The target is a ChsH2 C-terminal OB-fold domain-containing protein from unclassified Peptococcaceae.

Target sequence: MECGKKTVPLREELWTASGDQAGLIGSGCTLCGEIFFPKKKSAFCPHCQHEGLQDATLGSRGRITTFTMVHQQPAGGFYKGPVPYAYGVVQLPDGVNVETLFTGCRPDEIRTGLEARLAIEKLYEEDDGTEVLTYKFVPTV

Starting minibinder sequence: GQIIRFEAFRGGEKMEFIATIDENGNIELDIEKSNVKSKKKALEMLRIAYRAIFIQTKKFSKII

Predicted starting complex, target first:
Amino acid sequence: MECGKKTVPLREELWTASGDQAGLIGSGCTLCGEIFFPKKKSAFCPHCQHEGLQDATLGSRGRITTFTMVHQQPAGGFYKGPVPYAYGVVQLPDGVNVETLFTGCRPDEIRTGLEARLAIEKLYEEDDGTEVLTYKFVPTV
Amino acid sequence: GQIIRFEAFRGGEKMEFIATIDENGNIELDIEKSNVKSKKKALEMLRIAYRAIFIQTKKFSKII
Repeated sequence: MECGKKTVPLREELWTASGDQAGLIGSGCTLCGEIFFPKKKSAFCPHCQHEGLQDATLGSRGRITTFTMVHQQPAGGFYKGPVPYAYGVVQLPDGVNVETLFTGCRPDEIRTGLEARLAIEKLYEEDDGTEVLTYKFVPTV
Repeated sequence: GQIIRFEAFRGGEKMEFIATIDENGNIELDIEKSNVKSKKKALEMLRIAYRAIFIQTKKFSKII
């Protein structure tokens, strides 16, 4: 029997669905309104200490506040893709900060202040062909 | 150790850093060769850059 290509998320409960309509999963406190990402396992709010955290679907759009460009391939062969590459922070309207890779643009097009939208893409493949997916953001350039 | 050069961007400002990473993954910023005014702020940005180095590995899932 031939099996199809298997996909798994980098980590469970990071986003609500696969595809174009995904939203990140965080936690929101029903008392103080603070929002956290990734989702917390405890029901106790880290900010106000009340037992009122619930799952929250976060927005899929935010603004790039910080990013770092890395110009060297790391020793040990962990990363074989092109250099330079970027990693940074997108702040969502809720105020929560999300560390992320970027996609859908050249690295030299990335600027702080740009809007960016959530995308779910392959990060790497396992030896058995299983694709591991992660969230990334697409800057509006 | 491997010498890492990277650029960090925040609020329209550009910062350039020189750092080394040893065999155990410890990162040391070369303050004398880096254009930084705050070692604490620079090390925070290095953390983000360091995570970018491990993005393509299973270790990233354990960091987030």

All structures here are computed models, and the binding outcomes are predictions drawn from them rather than measurements.

## Variant 1

R51F, K58W and S61Q together lower predicted affinity sharply. In the incumbent, still the starting design, helix residue R51 forms a salt bridge with target E99, while loop residues K58 and S61 meet target E126 and L10. The variant cannot be placed reliably, so its contacts are unknown, but the aromatic replacements cannot form salt bridges.

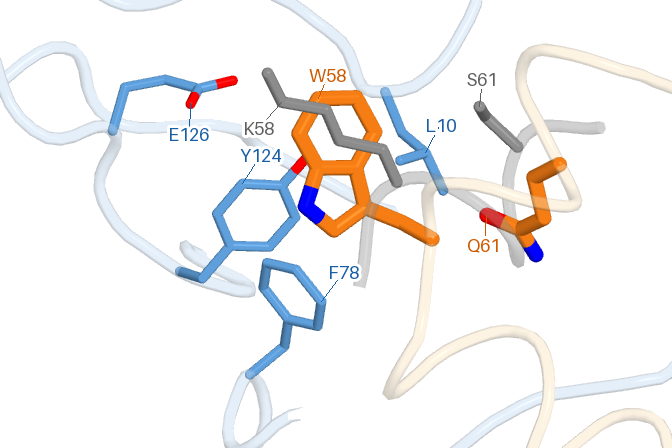
K58W and S61Q near target L10, F78 and E126, with old side chains gray, new ones orange and target residues blue. Here and below, any dashes link polar atoms that lie close in one sampled model; the text counts only contacts that most of the models share.

## Variant 2

With F6L, K58L and I64K, predicted affinity falls. Binder F6, on the first strand, rests against target T68, and the backbone of terminal I64 hydrogen-bonds to target R11. No dependable complex emerges; a smaller side chain at 6 and the missing charge at 58 are possible causes.

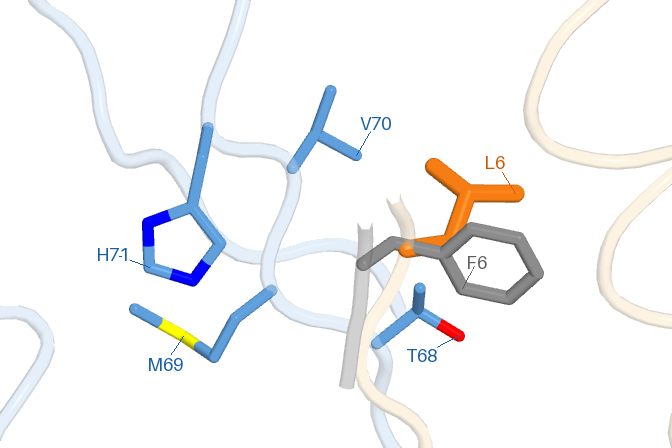
F6L beside target T68, M69 and V70.

## Variant 3

I4V, F6W and A52V are predicted to weaken binding greatly. Binder I4 only grazes target Q72, but helix residue A52 lies against target Y87. The new arrangement is uncertain, though valine and tryptophan may crowd the spaces that A52 and F6 occupy.

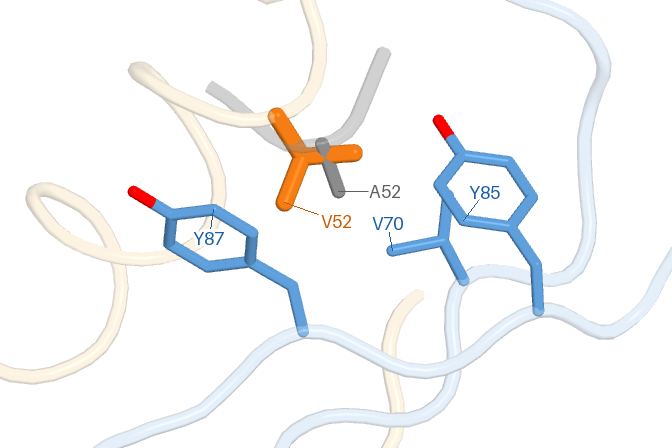
A52V among target V70, Y85 and Y87.

## Variant 4

Predicted affinity is much lower with E7R, I55M and I64L. The binder's strand residue E7 hydrogen-bonds to target H71, and helix residue I55 touches target Y87 and L101. Arginine reverses the charge and methionine adds flexibility, but without a trustworthy model neither can be blamed.

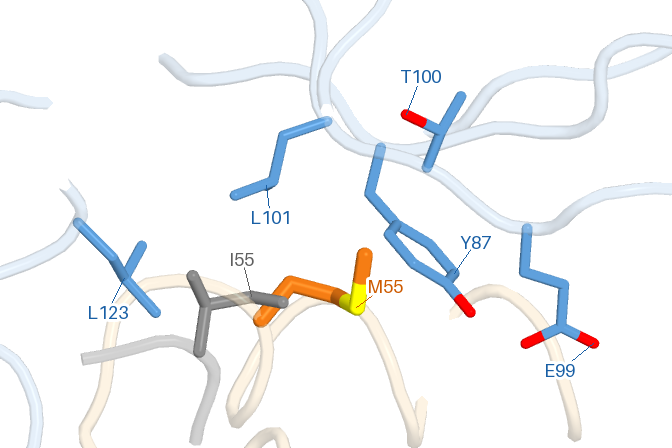
I55M near target Y87 and L101.

## Variant 5

Q2L, R10L and M45Q lower predicted affinity. Near the binder's N-terminus, Q2 hydrogen-bonds to the backbone of target Q73 and A75, which a leucine side chain cannot do. Strand residue R10 is peripheral, and helix residue M45 touches target T66. Their replacements' contacts remain unresolved.

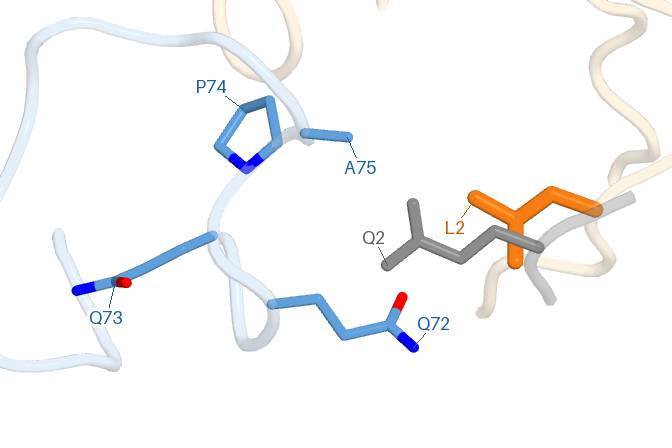
Q2L beside target Q73, P74 and A75.

## Variant 6

Combining F6R, A52N and I53D brings a steep fall in predicted affinity. The original binder residues present nonpolar surfaces to target T68, Y87 and P74, respectively. The variant finds no convincing placement, plausibly because burying polar groups there costs hydration without supplying good partners.

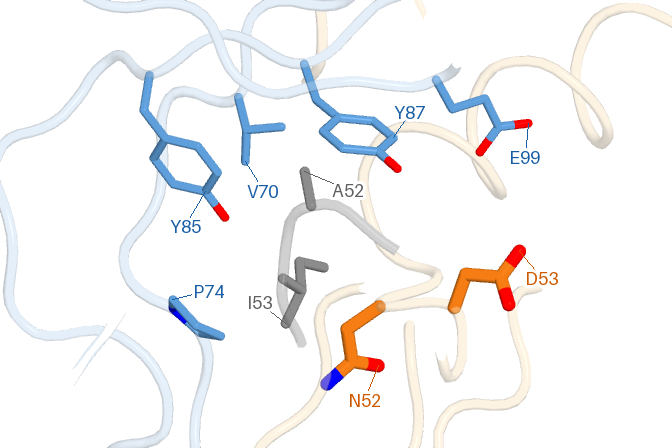
A52N and I53D laid onto the incumbent's pose, near target V70, P74 and Y87.

## Variant 7

E7A, A8D and I48F are predicted to weaken binding. Alanine removes the side chain that bonds to target H71, aspartate puts a charge near target F67 and T68, and phenylalanine enlarges a helix residue already touching target Y87. The model is too uncertain to distinguish these effects.

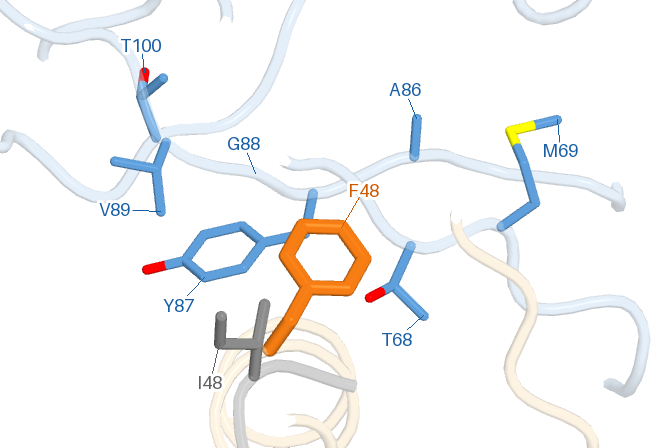
I48F laid onto the incumbent's pose, near target T68, Y87 and V89.

## Variant 8

Predicted affinity falls with E7K, R47K and Q56M. In the binder's helix, R47 has no persistent partner, while Q56 contacts target Y79. The variant's position is unsettled, but losing the glutamate beside target H71 may again contribute.

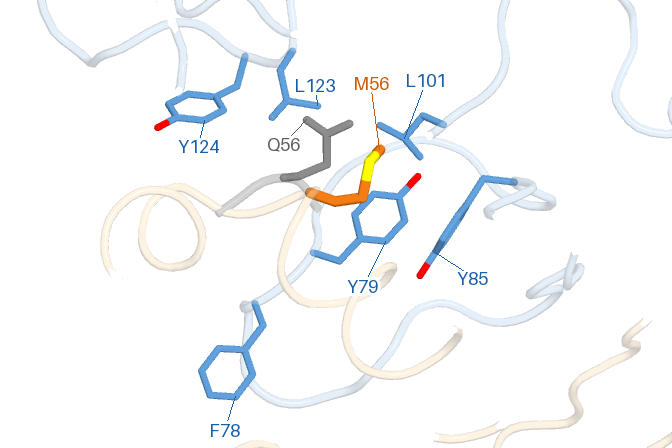
Q56M near target F78, Y79 and Y85.

## Variant 9

I3T, R5Y and I48R leave predicted affinity far lower. On the binder's first strand, I3 brushes target Q72 and R5 leans on target H71. No reliable structure results, though arginine at 48 could suit the nonpolar contact with target Y87 poorly.

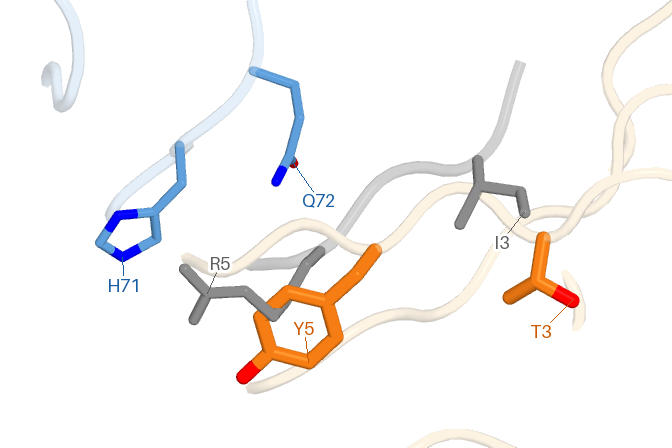
R5Y and I3T laid onto the incumbent's pose, beside target H71 and Q72.

## Variant 10

With E7D, F9N and A52Y, predicted affinity is lower. Binder E7 and F9 pair through their backbones with target M69 and F67, joining the two proteins' strands. The new contacts are unknown, but aspartate shortens the reach toward target H71, asparagine gives up an aromatic surface, and tyrosine may crowd target Y87.

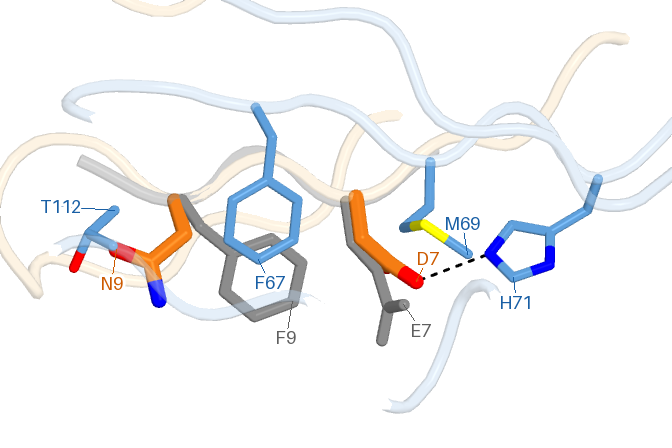
F9N and E7D near target F67, M69 and H71.

## Variant 11

R5K, A49I and Q56I are predicted to weaken binding. Binder A49 faces target T68 from the helix, where isoleucine may be too large, and position 56 loses its polar tip near target Y79. Both explanations are tentative, since the complex is poorly defined.

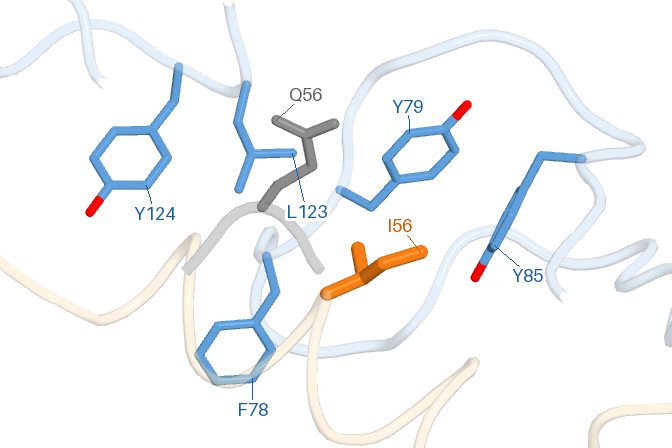
Q56I laid onto the incumbent's pose, near target F78, Y79 and Y85.

## Variant 12

A42I, T57N and F60Y raise predicted affinity greatly, and this variant becomes the incumbent. Helix position 42 has no lasting target contact before or after. In the binder's tail, N57 gives up threonine's contact with target F78, and Y60 keeps target L10 but loses Y87.

Elsewhere, binder A8, I21 and I48 gain contacts with target T68, P74 and E99, respectively, while M45 leaves target T66. The substituted residues' own contacts do not explain the gain, which may reflect better seating of the whole binder.

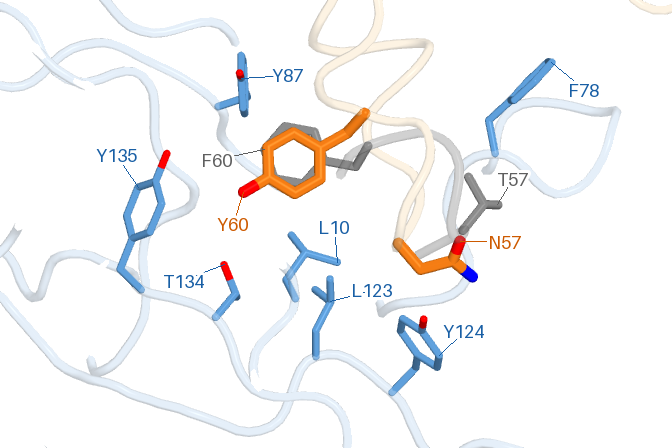
F60Y and T57N near target L10, F78 and Y87.

## Variant 13

Predicted affinity falls steeply with F6N, F9W and S61Q. Binder F6 covers target T68 and V70, whereas N6 only skims them. W9 preserves the pairing with target F67, and Q61 reaches target F78. Despite new hydrogen bonds along the strand, binder I21, R51 and A52 lose contacts, suggesting that the nonpolar interface loosens.

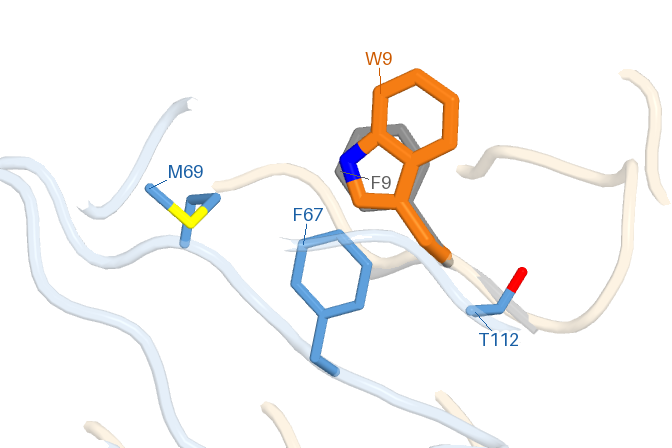
F9W beside target F67, M69 and T112.

## Variant 14

E7K, A8R and I55T are predicted to weaken binding substantially. They reverse the charge beside target H71, put a long charged side chain against target T68, and make the contact with target Y87 and L101 more polar. Any could hurt, and the variant has no credible placement to examine.

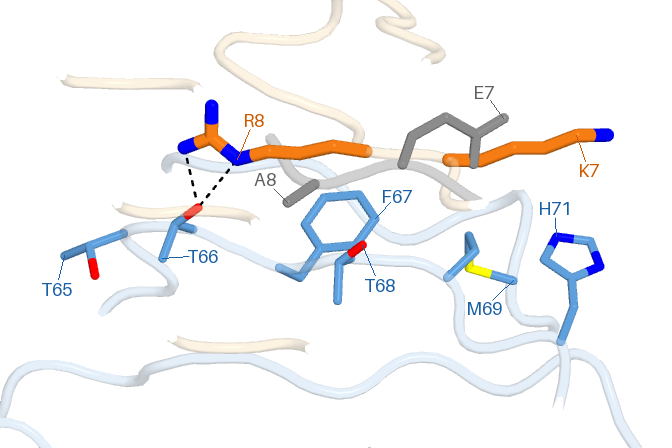
E7K and A8R along target F67, T68, M69 and H71.

## Variant 15

G25L, I55V and N57P give much lower predicted affinity. L25, on the binder's third strand, just reaches target A75, and P57 gains target Y79 and Y124. However, the shorter V55 loses target L101, and binder I48 and R51 both leave target Y87. New peripheral contacts apparently cannot offset poorer helix packing.

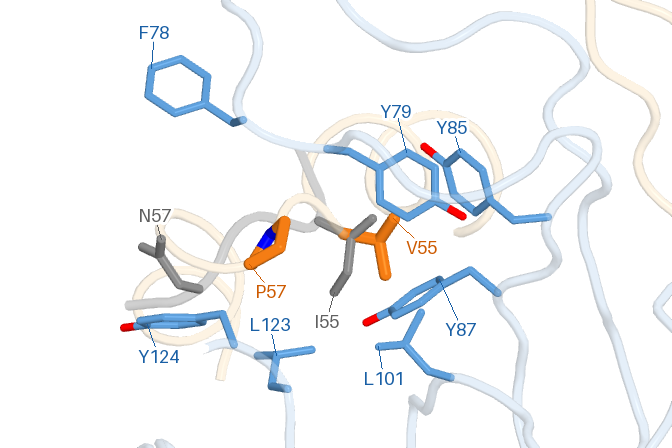
N57P and I55V near target Y79, Y87, L101 and Y124.

## Variant 16

With R5T, F9Y and N57V, predicted affinity is far lower. Binder T5 gains a backbone hydrogen bond to target Q72, Y9 retains phenylalanine's interactions with target F67, and V57 touches target F78. Binder A8 loses target T68, but these contacts hardly explain so large a drop.

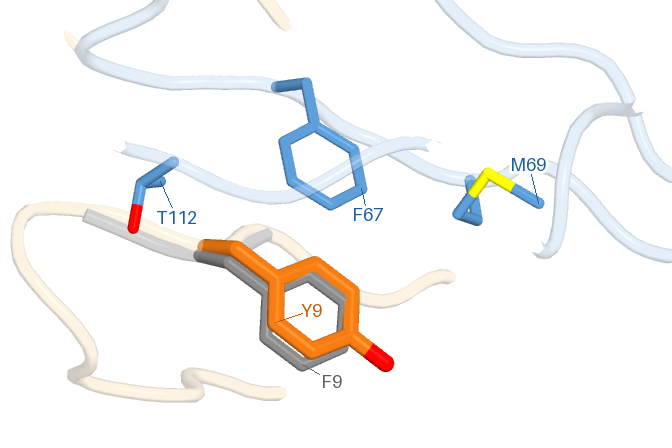
F9Y beside target F67, M69 and T112.

## Variant 17

R10K, N57T and Y60F leave predicted affinity essentially unchanged, so the incumbent stays. Binder K10 gains a hydrogen bond to target T66, T57 grazes target G76 and G77, and F60 keeps target L10. Binder Q56 loses its bond to the backbone of target Y79.

Restoring the starting residues at 57 and 60 with no apparent cost hints that A42I matters in variant 12, perhaps through the binder's own fold, although R10K could be compensating.

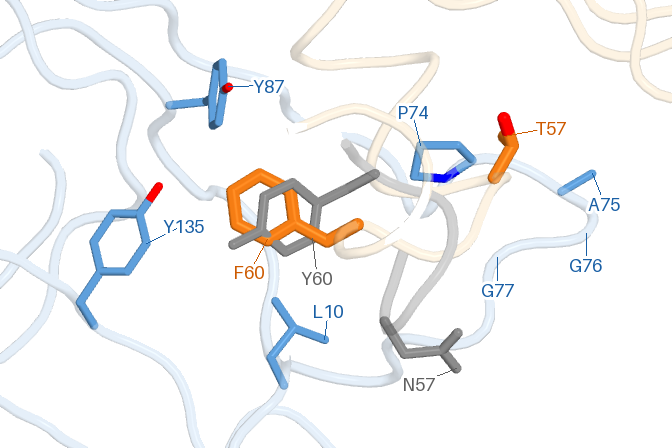
Y60F and N57T near target L10, G76, G77 and Y87.

## Variant 18

F9Y, Q56K and I64L raise predicted affinity, and all are carried forward. Binder Y9 keeps the interactions with target F67, and L64 meets target L10, where I64 had no stable contact.

Like Q56, binder K56 pairs with the backbone of target F78. It trades glutamine's contact with target G77 and bond to Y79 for a hydrogen bond to Q73 and packing against P74, Y79 and Y85. Lysine's long carbon chain and charged tip plausibly suit this ring-lined site, though no substitution is tested alone.

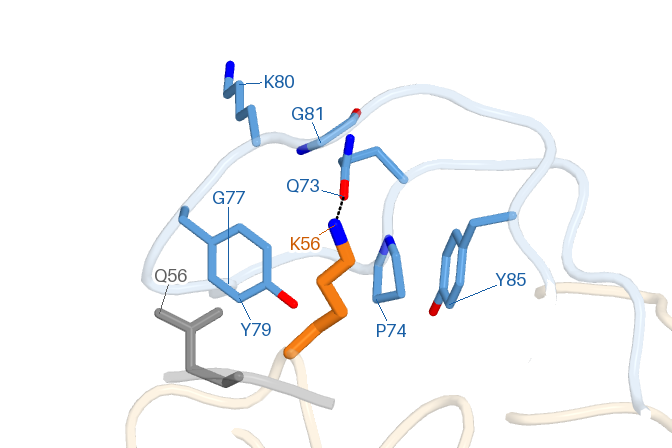
Q56K among target Q73, P74, Y79 and Y85.

## What the predictions favor

Variant 18 is the best design overall, with far higher predicted affinity than the start. It carries F9Y, A42I, Q56K, T57N, F60Y and I64L.

Final sequence: GQIIRFEAYRGGEKMEFIATIDENGNIELDIEKSNVKSKKKILEMLRIAYRAIFIKNKKYSKIL

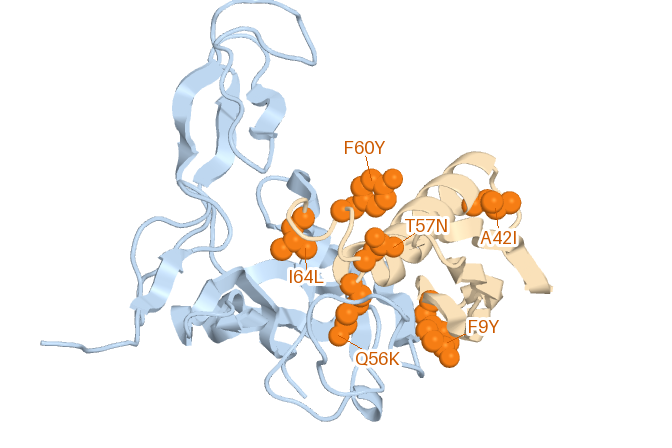
The final complex, with the target pale blue, the binder pale orange and side chains that differ from the start as orange spheres.

Because substitutions come in groups, these preferences are inferences. The predictions favor a binder strand paired with target F67 and M69, with an aromatic residue at 9, glutamate at 7 for target H71, and phenylalanine at 6 over target T68 and V70. Glutamine at binder position 2 secures the backbone of target Q73 and A75.

Along the binder's helix, they favor isoleucines at 48 and 55 around target Y87, another at 53 against target V70 and P74, and small alanines at 49 and 52. Binder R47 and R51 complement target E99, while K56 reaches into the target's loop from Q73 to Y79. Isoleucine at 42 is worth retaining despite making no persistent target contact.

The modeled results argue against polar residues on the nonpolar face, extra bulk at the alanines, replacing binder E7, or trading packing around target Y87 for contacts at the edges.